Researcher: What is the target, and where does the binder sit?

Modeller: It is a histidine phosphatase family protein from Micromonosporaceae. The site spans helices, loops and a little strand, mixing aromatic and charged side chains. The structures are models, and every binding outcome is a prediction drawn from them.

Researcher: The target sequence is: MARTLLYLVRHGEQDPALGHSTDGGLSERGRRQADRLGRRLADDVLDHAPQPDEDAVGLRAAVDHFGADSAEDRYELVVTHNFVIGWFVRHVLDAPTWRWMSLNQENCGLTIVRWDTNRPPALVCFNDIGHL

The starting antibody Fv is: VH: DVQLQESGPSLVKPSQTLSLTCSVTGDSISSNSWSWIRKFPGNRLEYMGFVSDDGYIQYNPSLKSRISITRDTSKNQYYLDLNSVTTEDTATYYCANFGLDYWGQGTLVTVSA VL: DIVLTQSPATLSVTPGNSVSLSCRASQSEDYPVHWYQQKSHESPRLLIKYTSQRESGIPSRFSGSGSGTDFTLSINSVETEDFGMYFCQQMSFTGSTFGGGTKLEIK

Predicted structure:
Amino acid sequence: MARTLLYLVRHGEQDPALGHSTDGGLSERGRRQADRLGRRLADDVLDHAPQPDEDAVGLRAAVDHFGADSAEDRYELVVTHNFVIGWFVRHVLDAPTWRWMSLNQENCGLTIVRWDTNRPPALVCFNDIGHL
Amino acid sequence: DVQLQESGPSLVKPSQTLSLTCSVTGDSISSNSWSWIRKFPGNRLEYMGFVSDDGYIQYNPSLKSRISITRDTSKNQYYLDLNSVTTEDTATYYCANFGLDYWGQGTLVTVSA
Amino acid sequence: DIVLTQSPATLSVTPGNSVSLSCRASQSEDYPVHWYQQKSHESPRLLIKYTSQRESGIPSRFSGSGSGTDFTLSINSVETEDFGMYFCQQMSFTGSTFGGGTKLEIK
Repeated sequence: MARTLLYLVRHGEQDPALGHSTDGGLSERGRRQADRLGRRLADDVLDHAPQPDEDAVGLRAAVDHFGADSAEDRYELVVTHNFVIGWFVRHVLDAPTWRWMSLNQENCGLTIVRWDTNRPPALVCFNDIGHL
Repeated sequence: DVQLQESGPSLVKPSQTLSLTCSVTGDSISSNSWSWIRKFPGNRLEYMGFVSDDGYIQYNPSLKSRISITRDTSKNQYYLDLNSVTTEDTATYYCANFGLDYWGQGTLVTVSA
Repeated sequence: DIVLTQSPATLSVTPGNSVSLSCRASQSEDYPVHWYQQKSHESPRLLIKYTSQRESGIPSRFSGSGSGTDFTLSINSVETEDFGMYFCQQMSFTGSTFGGGTKLEIK
């Protein structure tokens, strides 16, 4: 039985005092958040997926990609934004369409969705901040 | 309370870029999501797009090829750029929060030779 | 893409009478509808959110209802200050869609 685990992560806290920055704009706290997440994930073998196009067409294509049957287990990581993760989770759970706004997560919070062959997707965890 | 104020030119020539600024007071721009809307002559409203509190951006598909929404959190401002304008882009432009319950007063931009 | 169709385009009414303004979505995706009023030379003002919830400070003569594709804004006993444009709106992940508007004017 092959399965896909998708790790959805909201990027770390941004530094509003510095404005735009070429290093991703993270605050000192944001960098610590990212470091802690990295240590939490260090023992996992993760393929870093390219960030999908974040409009509705791109996100639906991403759902189709991650939900496709596979001969092998897949473990993929996407770093993105609060609204994008909320849209994705809302879509996977088939919640009312406007509820994407109700799904909020912390900087470097971890959300995991799982597909098993021939089964509906499962939300394994949402906004897990145990590593922070 | 939150207040929004549009600023920019009132006249733009065809084929140029329309650039507007929304200045936000009473809240940090990084704490909310913010929109641009325009109202054409004849009272039709068009939603143009938004930028979220953590920098996620969505555009109206009809404008996607020529619109840009950016922000500067250090100035507490967000911006609209609309490239390659025509006379059909003449409208009153509003900034507003994402929920559309706080609006600026609007600024009329005329596209004319 | 959802299109919001408002009818009538113009509604003439004598103050004191009641009116209903229609907003119809081209398809149902279970989005609620929000209603806005815009008077001349003013910015839009939110009246009703989530189909039926009056915004704080909005008079009780305004009410909203509907589901699926058909939504209604009702104004009981119209007052002279109520004249102006009314817009319905739905918010989706890709932003908002507005109806074409109904002009409420004095008979």

Modeller: Numbering runs sequentially along each chain. Binder residues are labelled heavy-chain or light-chain; the rest belong to the target.

Researcher: The first mutant has glutamine in place of heavy-chain Asp54, threonine in place of heavy-chain Gly55 and arginine in place of light-chain Asp30. What happens?

Modeller: In CDR-H2, heavy-chain Asp54 forms a salt bridge with the target's Arg10 and hydrogen-bonds to His11 and Asn82. The glycine grazes His81, and the light-chain aspartate grazes Trp98. Computed binding drops sharply, with no reliable placement of the antibody. Losing the charge pair may contribute, but no swap is isolated.

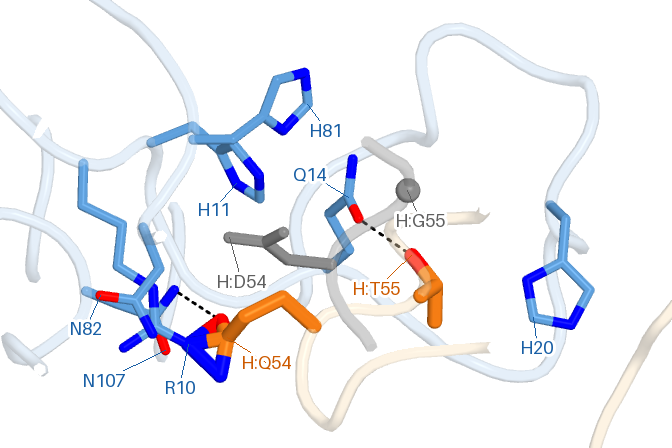
Glutamine and threonine in place of heavy-chain Asp54 and Gly55 near target Arg10 and His81, with old side chains gray, new ones orange and target residues blue. The close-ups each come from a single predicted structure, whose polar contacts are dashed; only those that persist from model to model count as bonds in the text.

Researcher: What about arginine in place of heavy-chain Ser33 and isoleucine in place of light-chain Ser92?

Modeller: These serines only brush the target's Phe83 and Trp100, respectively. Computed binding goes down. The arginine meets Phe83 and hydrogen-bonds to Asn104, but heavy-chain Ser52, Asp54 and Phe98 lose contacts, suggesting that its bulk disturbs the neighbours.

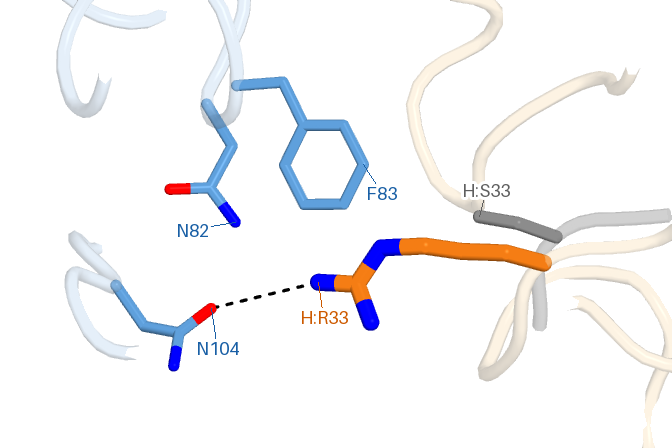
Arginine in place of heavy-chain Ser33, with target Phe83 and Asn104.

Researcher: And glycine in place of heavy-chain Ser30, with tryptophan in place of heavy-chain Tyr56?

Modeller: The serine has no steady contact. The tyrosine hydrogen-bonds to the backbone of target Glu54 and lies against His81, Phe83 and Val84. Computed binding is about level. Tryptophan keeps these partners and also bonds to Glu54, so another aromatic hydrogen-bond donor seems acceptable.

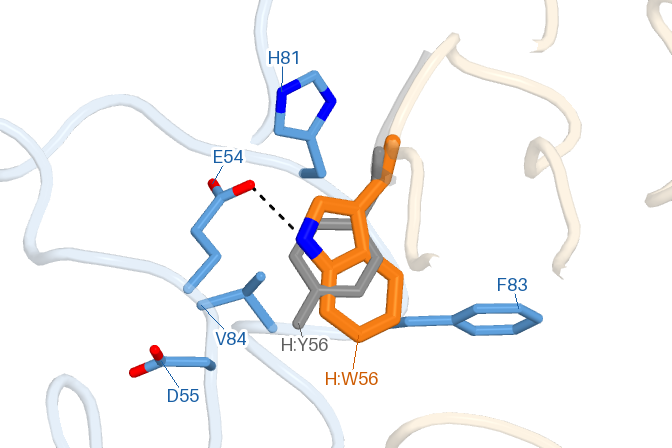
Tryptophan in place of heavy-chain Tyr56, with target Glu54, His81, Phe83 and Val84.

Researcher: Suppose we put arginine in place of both heavy-chain Ser30 and Ser33.

Modeller: Of these CDR-H1 serines, only the latter reaches the target, lightly, at Phe83. Computed binding falls. Heavy-chain Arg30 skims Glu13 and Pro16, while heavy-chain Arg33 again bonds to Asn104 and the same CDR-H2 contacts disappear. That repetition casts suspicion on their shared swap.

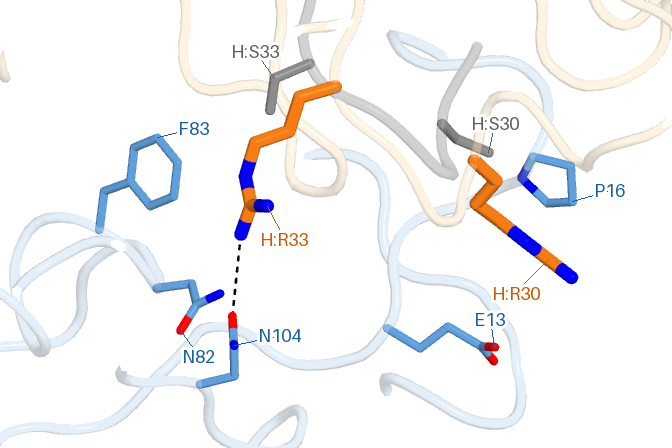
Arginines in place of heavy-chain Ser30 and Ser33, with target Glu13, Pro16, Phe83 and Asn104.

Researcher: How about tryptophan in place of heavy-chain Gly55, arginine in place of heavy-chain Gln58 and isoleucine in place of light-chain Tyr31?

Modeller: The glycine grazes target His81, the glutamine touches Asp55, and the tyrosine touches Thr97. Computed binding goes up, making this the current lead. Tryptophan covers Gln14, His20, Ser21 and Thr22, arginine brings positive charge beside Asp55, and isoleucine meets Trp98. Light-chain Asp30 also gains a backbone hydrogen bond to Trp98. More buried surface could explain the gain, though the swaps share the credit.

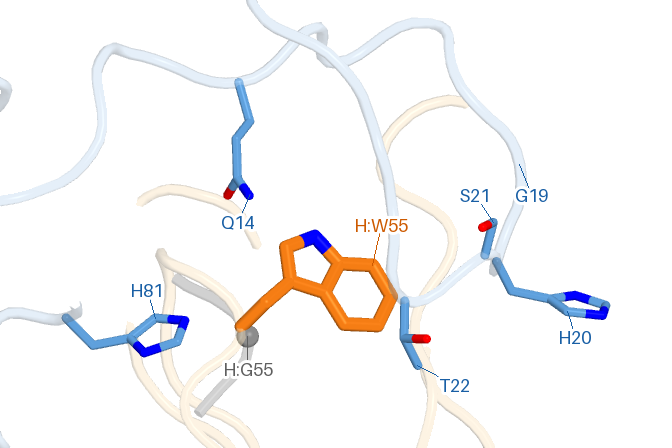
Tryptophan in place of heavy-chain Gly55, with target Gln14, His20, Ser21 and Thr22.

Researcher: What comes of glutamine in place of heavy-chain Phe98 and tryptophan in place of light-chain Phe93?

Modeller: The heavy-chain ring, in CDR-H3, touches target Phe83 and Met101. The light-chain ring, in CDR-L3, nestles among Ala56, Leu59, Arg60, Trp87 and Trp100. Computed binding hardly moves. Glutamine retains Met101, and tryptophan trades Leu59 for Thr97, probably filling that largely hydrophobic patch comparably.

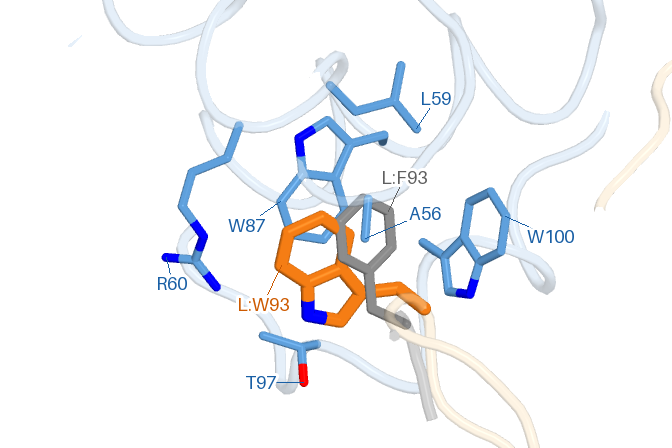
Tryptophan in place of light-chain Phe93, with target Leu59, Trp87, Thr97 and Trp100.

Researcher: Take glycine in place of heavy-chain Trp55, glutamate in place of heavy-chain Asp101 and threonine in place of light-chain Ser96.

Modeller: The tryptophan covers the target loop around His20; the others have no steady contact. Computed binding rises, and this becomes the current lead. Glycine only skims Thr22 and His81, and the other new residues stay clear of the target. Heavy-chain Thr73 gains a hydrogen bond to the Pro16 backbone, but the contacts do not clearly explain the improvement.

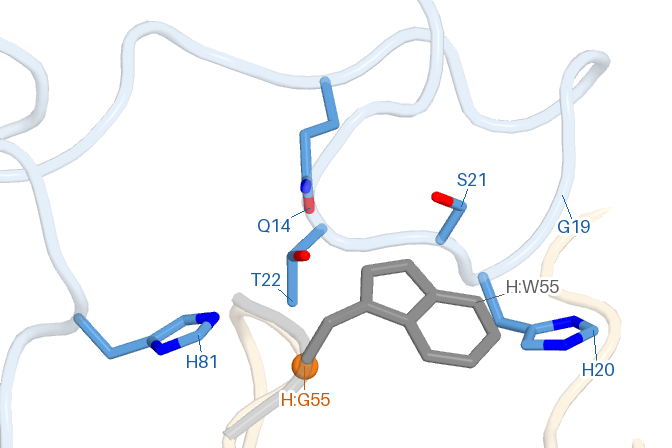
Glycine in place of heavy-chain Trp55, with target His20, Thr22 and His81.

Researcher: And lysine in place of heavy-chain Phe50, arginine in place of heavy-chain Tyr56 and glutamine in place of heavy-chain Arg58?

Modeller: Both rings rest against target Phe83, the tyrosine now also reaches Trp100, and the old arginine touches Asp55 and Ala56. Computed binding falls steeply, leaving the arrangement uncertain. Positive charges plausibly suit this hydrophobic surface poorly.

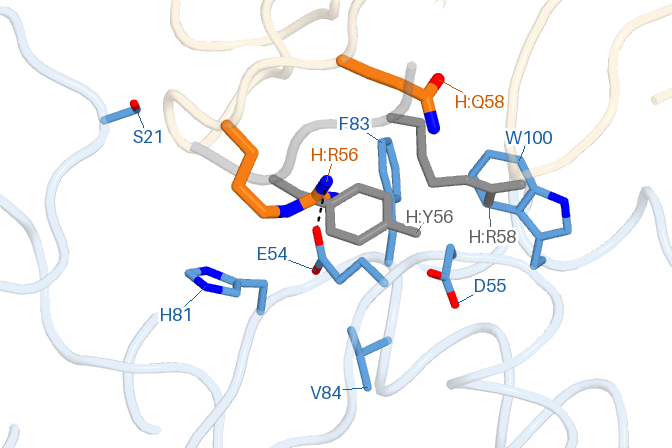
Arginine and glutamine in place of heavy-chain Tyr56 and Arg58, with target Glu54, Asp55 and Phe83.

Researcher: What about tryptophan in place of light-chain Pro32 and leucine in place of light-chain Tyr50?

Modeller: Both originals lie against the target's Trp98. Computed binding goes far down. The new tryptophan reaches Trp98 and Met101, but leucine makes no lasting contact, and light-chain Asp30 loses its hydrogen bond. The pair probably spoils a close fit around Trp98.

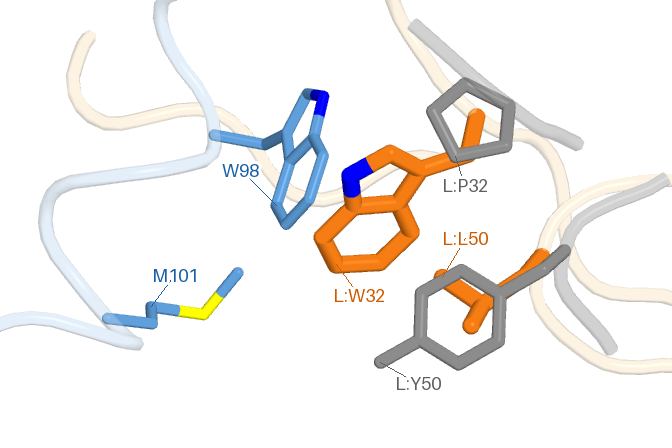
Tryptophan and leucine in place of light-chain Pro32 and Tyr50, with target Trp98 and Met101.

Researcher: Consider leucine in place of heavy-chain Tyr56, serine in place of light-chain Asp30 and asparagine in place of light-chain Tyr50.

Modeller: The heavy-chain tyrosine bonds to target Glu54 beside Phe83, while both light-chain residues engage Trp98. Computed binding declines. Serine preserves the backbone hydrogen bond, but asparagine loses Trp98, and leucine gives up Trp100 and the Glu54 bond. Removing either ring could be responsible.

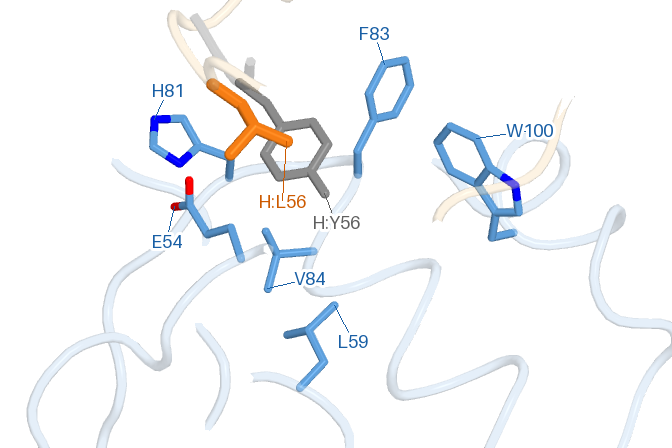
Leucine in place of heavy-chain Tyr56, with target Glu54, Phe83 and Trp100.

Researcher: How does leucine in place of light-chain Pro32 fare with aspartate in place of light-chain Phe93?

Modeller: The proline touches target Trp98, and the phenylalanine fills the patch by Trp87. Computed binding goes down. Aspartate forms a salt bridge with Arg90 but leaves Ala56, Leu59 and Arg60. Leucine keeps Trp98, though light-chain Asp30 loses its bond there. The new charge pair apparently cannot repay those losses.

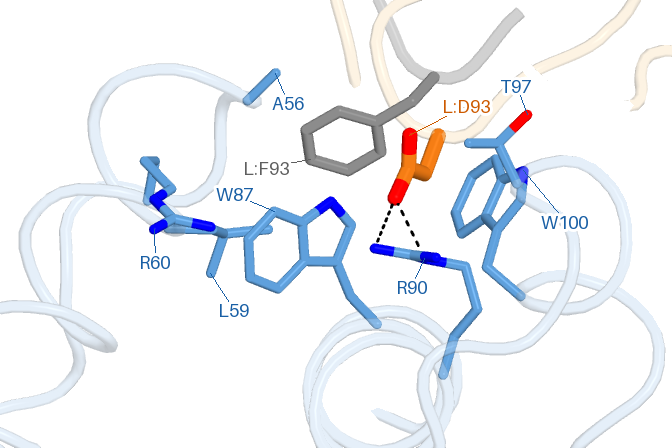
Aspartate in place of light-chain Phe93, with target Leu59, Trp87 and Arg90.

Researcher: And glutamine in place of heavy-chain Arg58, with lysine in place of light-chain Met91?

Modeller: The arginine contacts target Asp55 and Ala56, and the methionine contacts Met101. This mutant has lower computed binding. Glutamine loses hold of the target, while lysine stays against Met101. Removing charge near an acid or adding it beside a nonpolar side chain could each be costly.

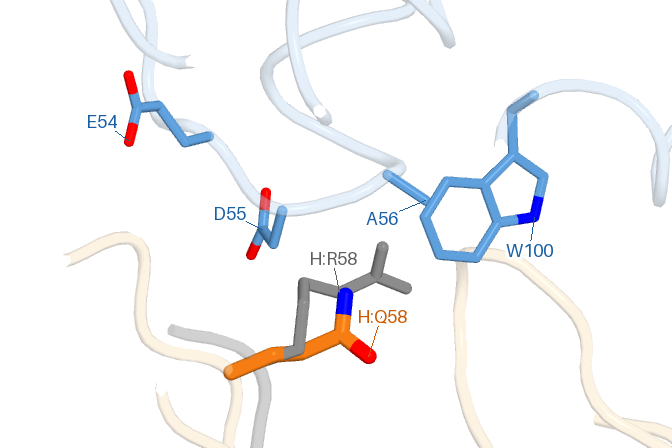
Glutamine in place of heavy-chain Arg58, with target Asp55 and Ala56.

Researcher: What of aspartate in place of heavy-chain Gly55 and leucine in place of light-chain Phe93?

Modeller: The glycine skims target Thr22 and His81; the phenylalanine sits by Trp87. Computed binding stays much the same. Aspartate touches His20, and leucine keeps the patch apart from Leu59, suggesting that hydrophobic bulk can serve there without a ring.

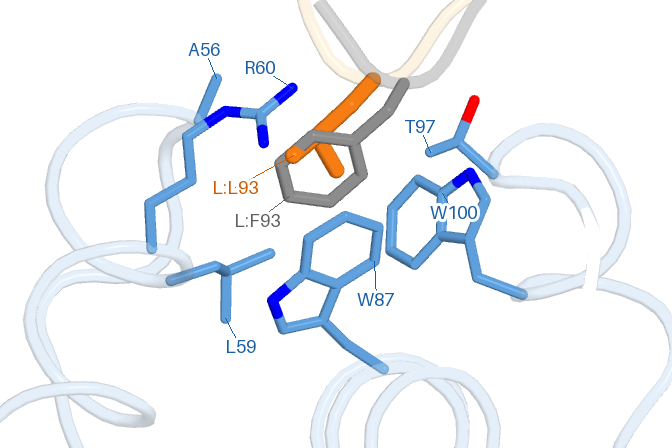
Leucine in place of light-chain Phe93, with target Leu59, Trp87 and Trp100.

Researcher: Take lysine in place of heavy-chain Ser52, valine in place of heavy-chain Tyr56 and isoleucine in place of heavy-chain Phe98.

Modeller: The serine and tyrosine adjoin target Phe83, and the phenylalanine meets Met101. Computed binding plunges, and no trustworthy complex emerges. Crowding Phe83 with lysine while removing a neighbouring ring is one possible cause.

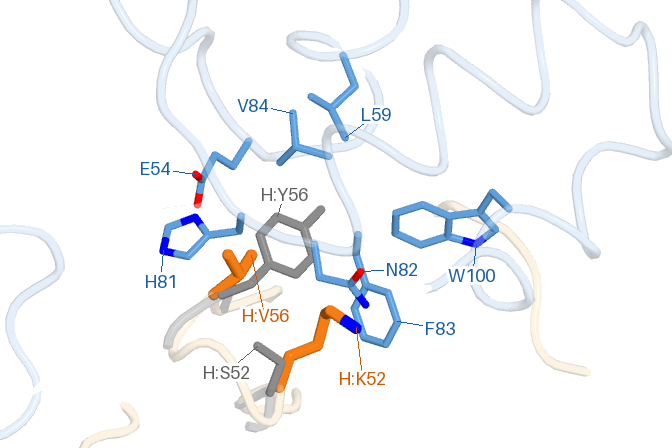
Lysine and valine in place of heavy-chain Ser52 and Tyr56, overlaid on the earlier pose near target Glu54 and Phe83.

Researcher: How about proline in place of heavy-chain Asp54 and alanine in place of light-chain Pro32?

Modeller: The aspartate pairs with target Arg10 and bonds to the Asn82 backbone; the old proline touches Trp98. There is a large drop in computed binding, with the antibody's position unresolved. Proline lacks the charge and constrains the loop, which may matter, although the alanine could contribute too.

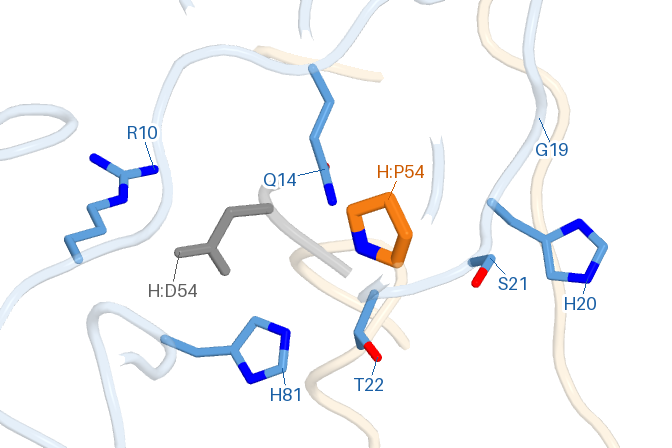
Proline in place of heavy-chain Asp54, overlaid on the earlier pose near target Arg10 and His81.

Researcher: And tryptophan in place of heavy-chain Gly55, with aspartate in place of light-chain Thr94?

Modeller: The glycine grazes target Thr22 and His81, and the threonine grazes Ala56 and Arg60. Computed binding goes up, so this becomes the current lead. Tryptophan lies against Gly19, His20 and Thr22, and aspartate forms a salt bridge with Arg60. Either could help, but an earlier mutant improved while losing this tryptophan, so its own value is uncertain.

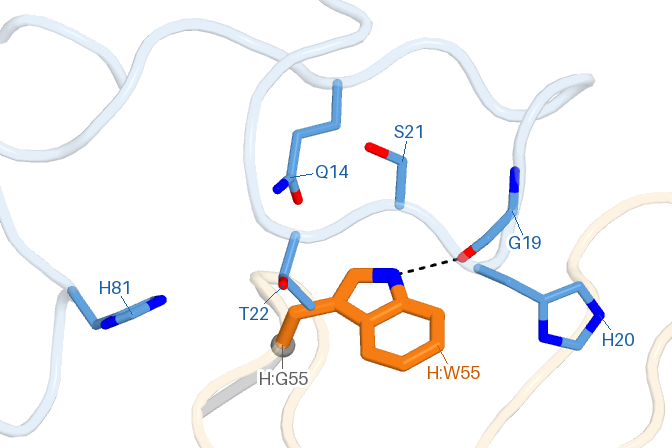
Tryptophan in place of heavy-chain Gly55, with target Gly19, His20 and Thr22.

Researcher: Which design is best overall?

Modeller: That last mutant, with a confidently modelled interface and computed binding far above the start. It carries heavy-chain Trp55, Arg58 and Glu101, and light-chain Ile31, Asp94 and Thr96.

Its sequence is: VH: DVQLQESGPSLVKPSQTLSLTCSVTGDSISSNSWSWIRKFPGNRLEYMGFVSDDWYIRYNPSLKSRISITRDTSKNQYYLDLNSVTTEDTATYYCANFGLEYWGQGTLVTVSA VL: DIVLTQSPATLSVTPGNSVSLSCRASQSEDIPVHWYQQKSHESPRLLIKYTSQRESGIPSRFSGSGSGTDFTLSINSVETEDFGMYFCQQMSFDGTTFGGGTKLEIK

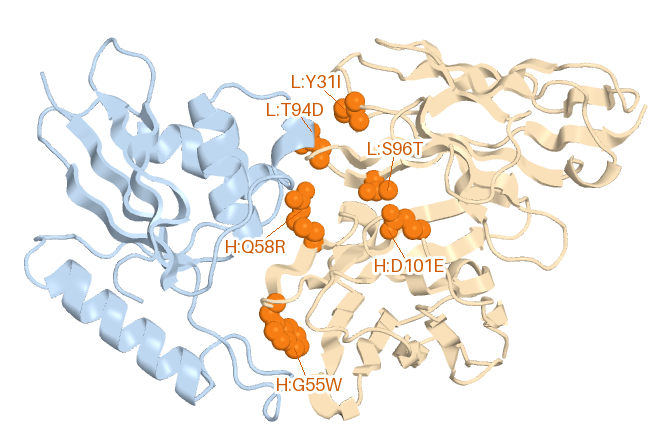
The final complex, with the target pale blue, the binder pale orange and side chains differing from the start as orange spheres.

Researcher: So what does this target want from a binder?

Modeller: The predictions favor complementary charges: heavy-chain Asp54 at target Arg10, heavy-chain Arg58 near Asp55, and light-chain Asp94 at Arg60. Around target Phe83, they favor heavy-chain Phe50, small residues at heavy-chain 33 and 52, and an aromatic hydrogen-bond donor at heavy-chain 56. Target Trp98 appears best served by light-chain Ile31, Pro32 and Tyr50, and the Trp87 patch by a sizeable hydrophobic residue at light-chain 93. Heavy-chain 55 seems permissive.

Because swaps come in groups, these preferences are inferences. The models argue against removing the acid at Arg10, crowding Phe83 with long positive side chains, disturbing the fit around Trp98, or trading hydrophobic contact for a new salt bridge.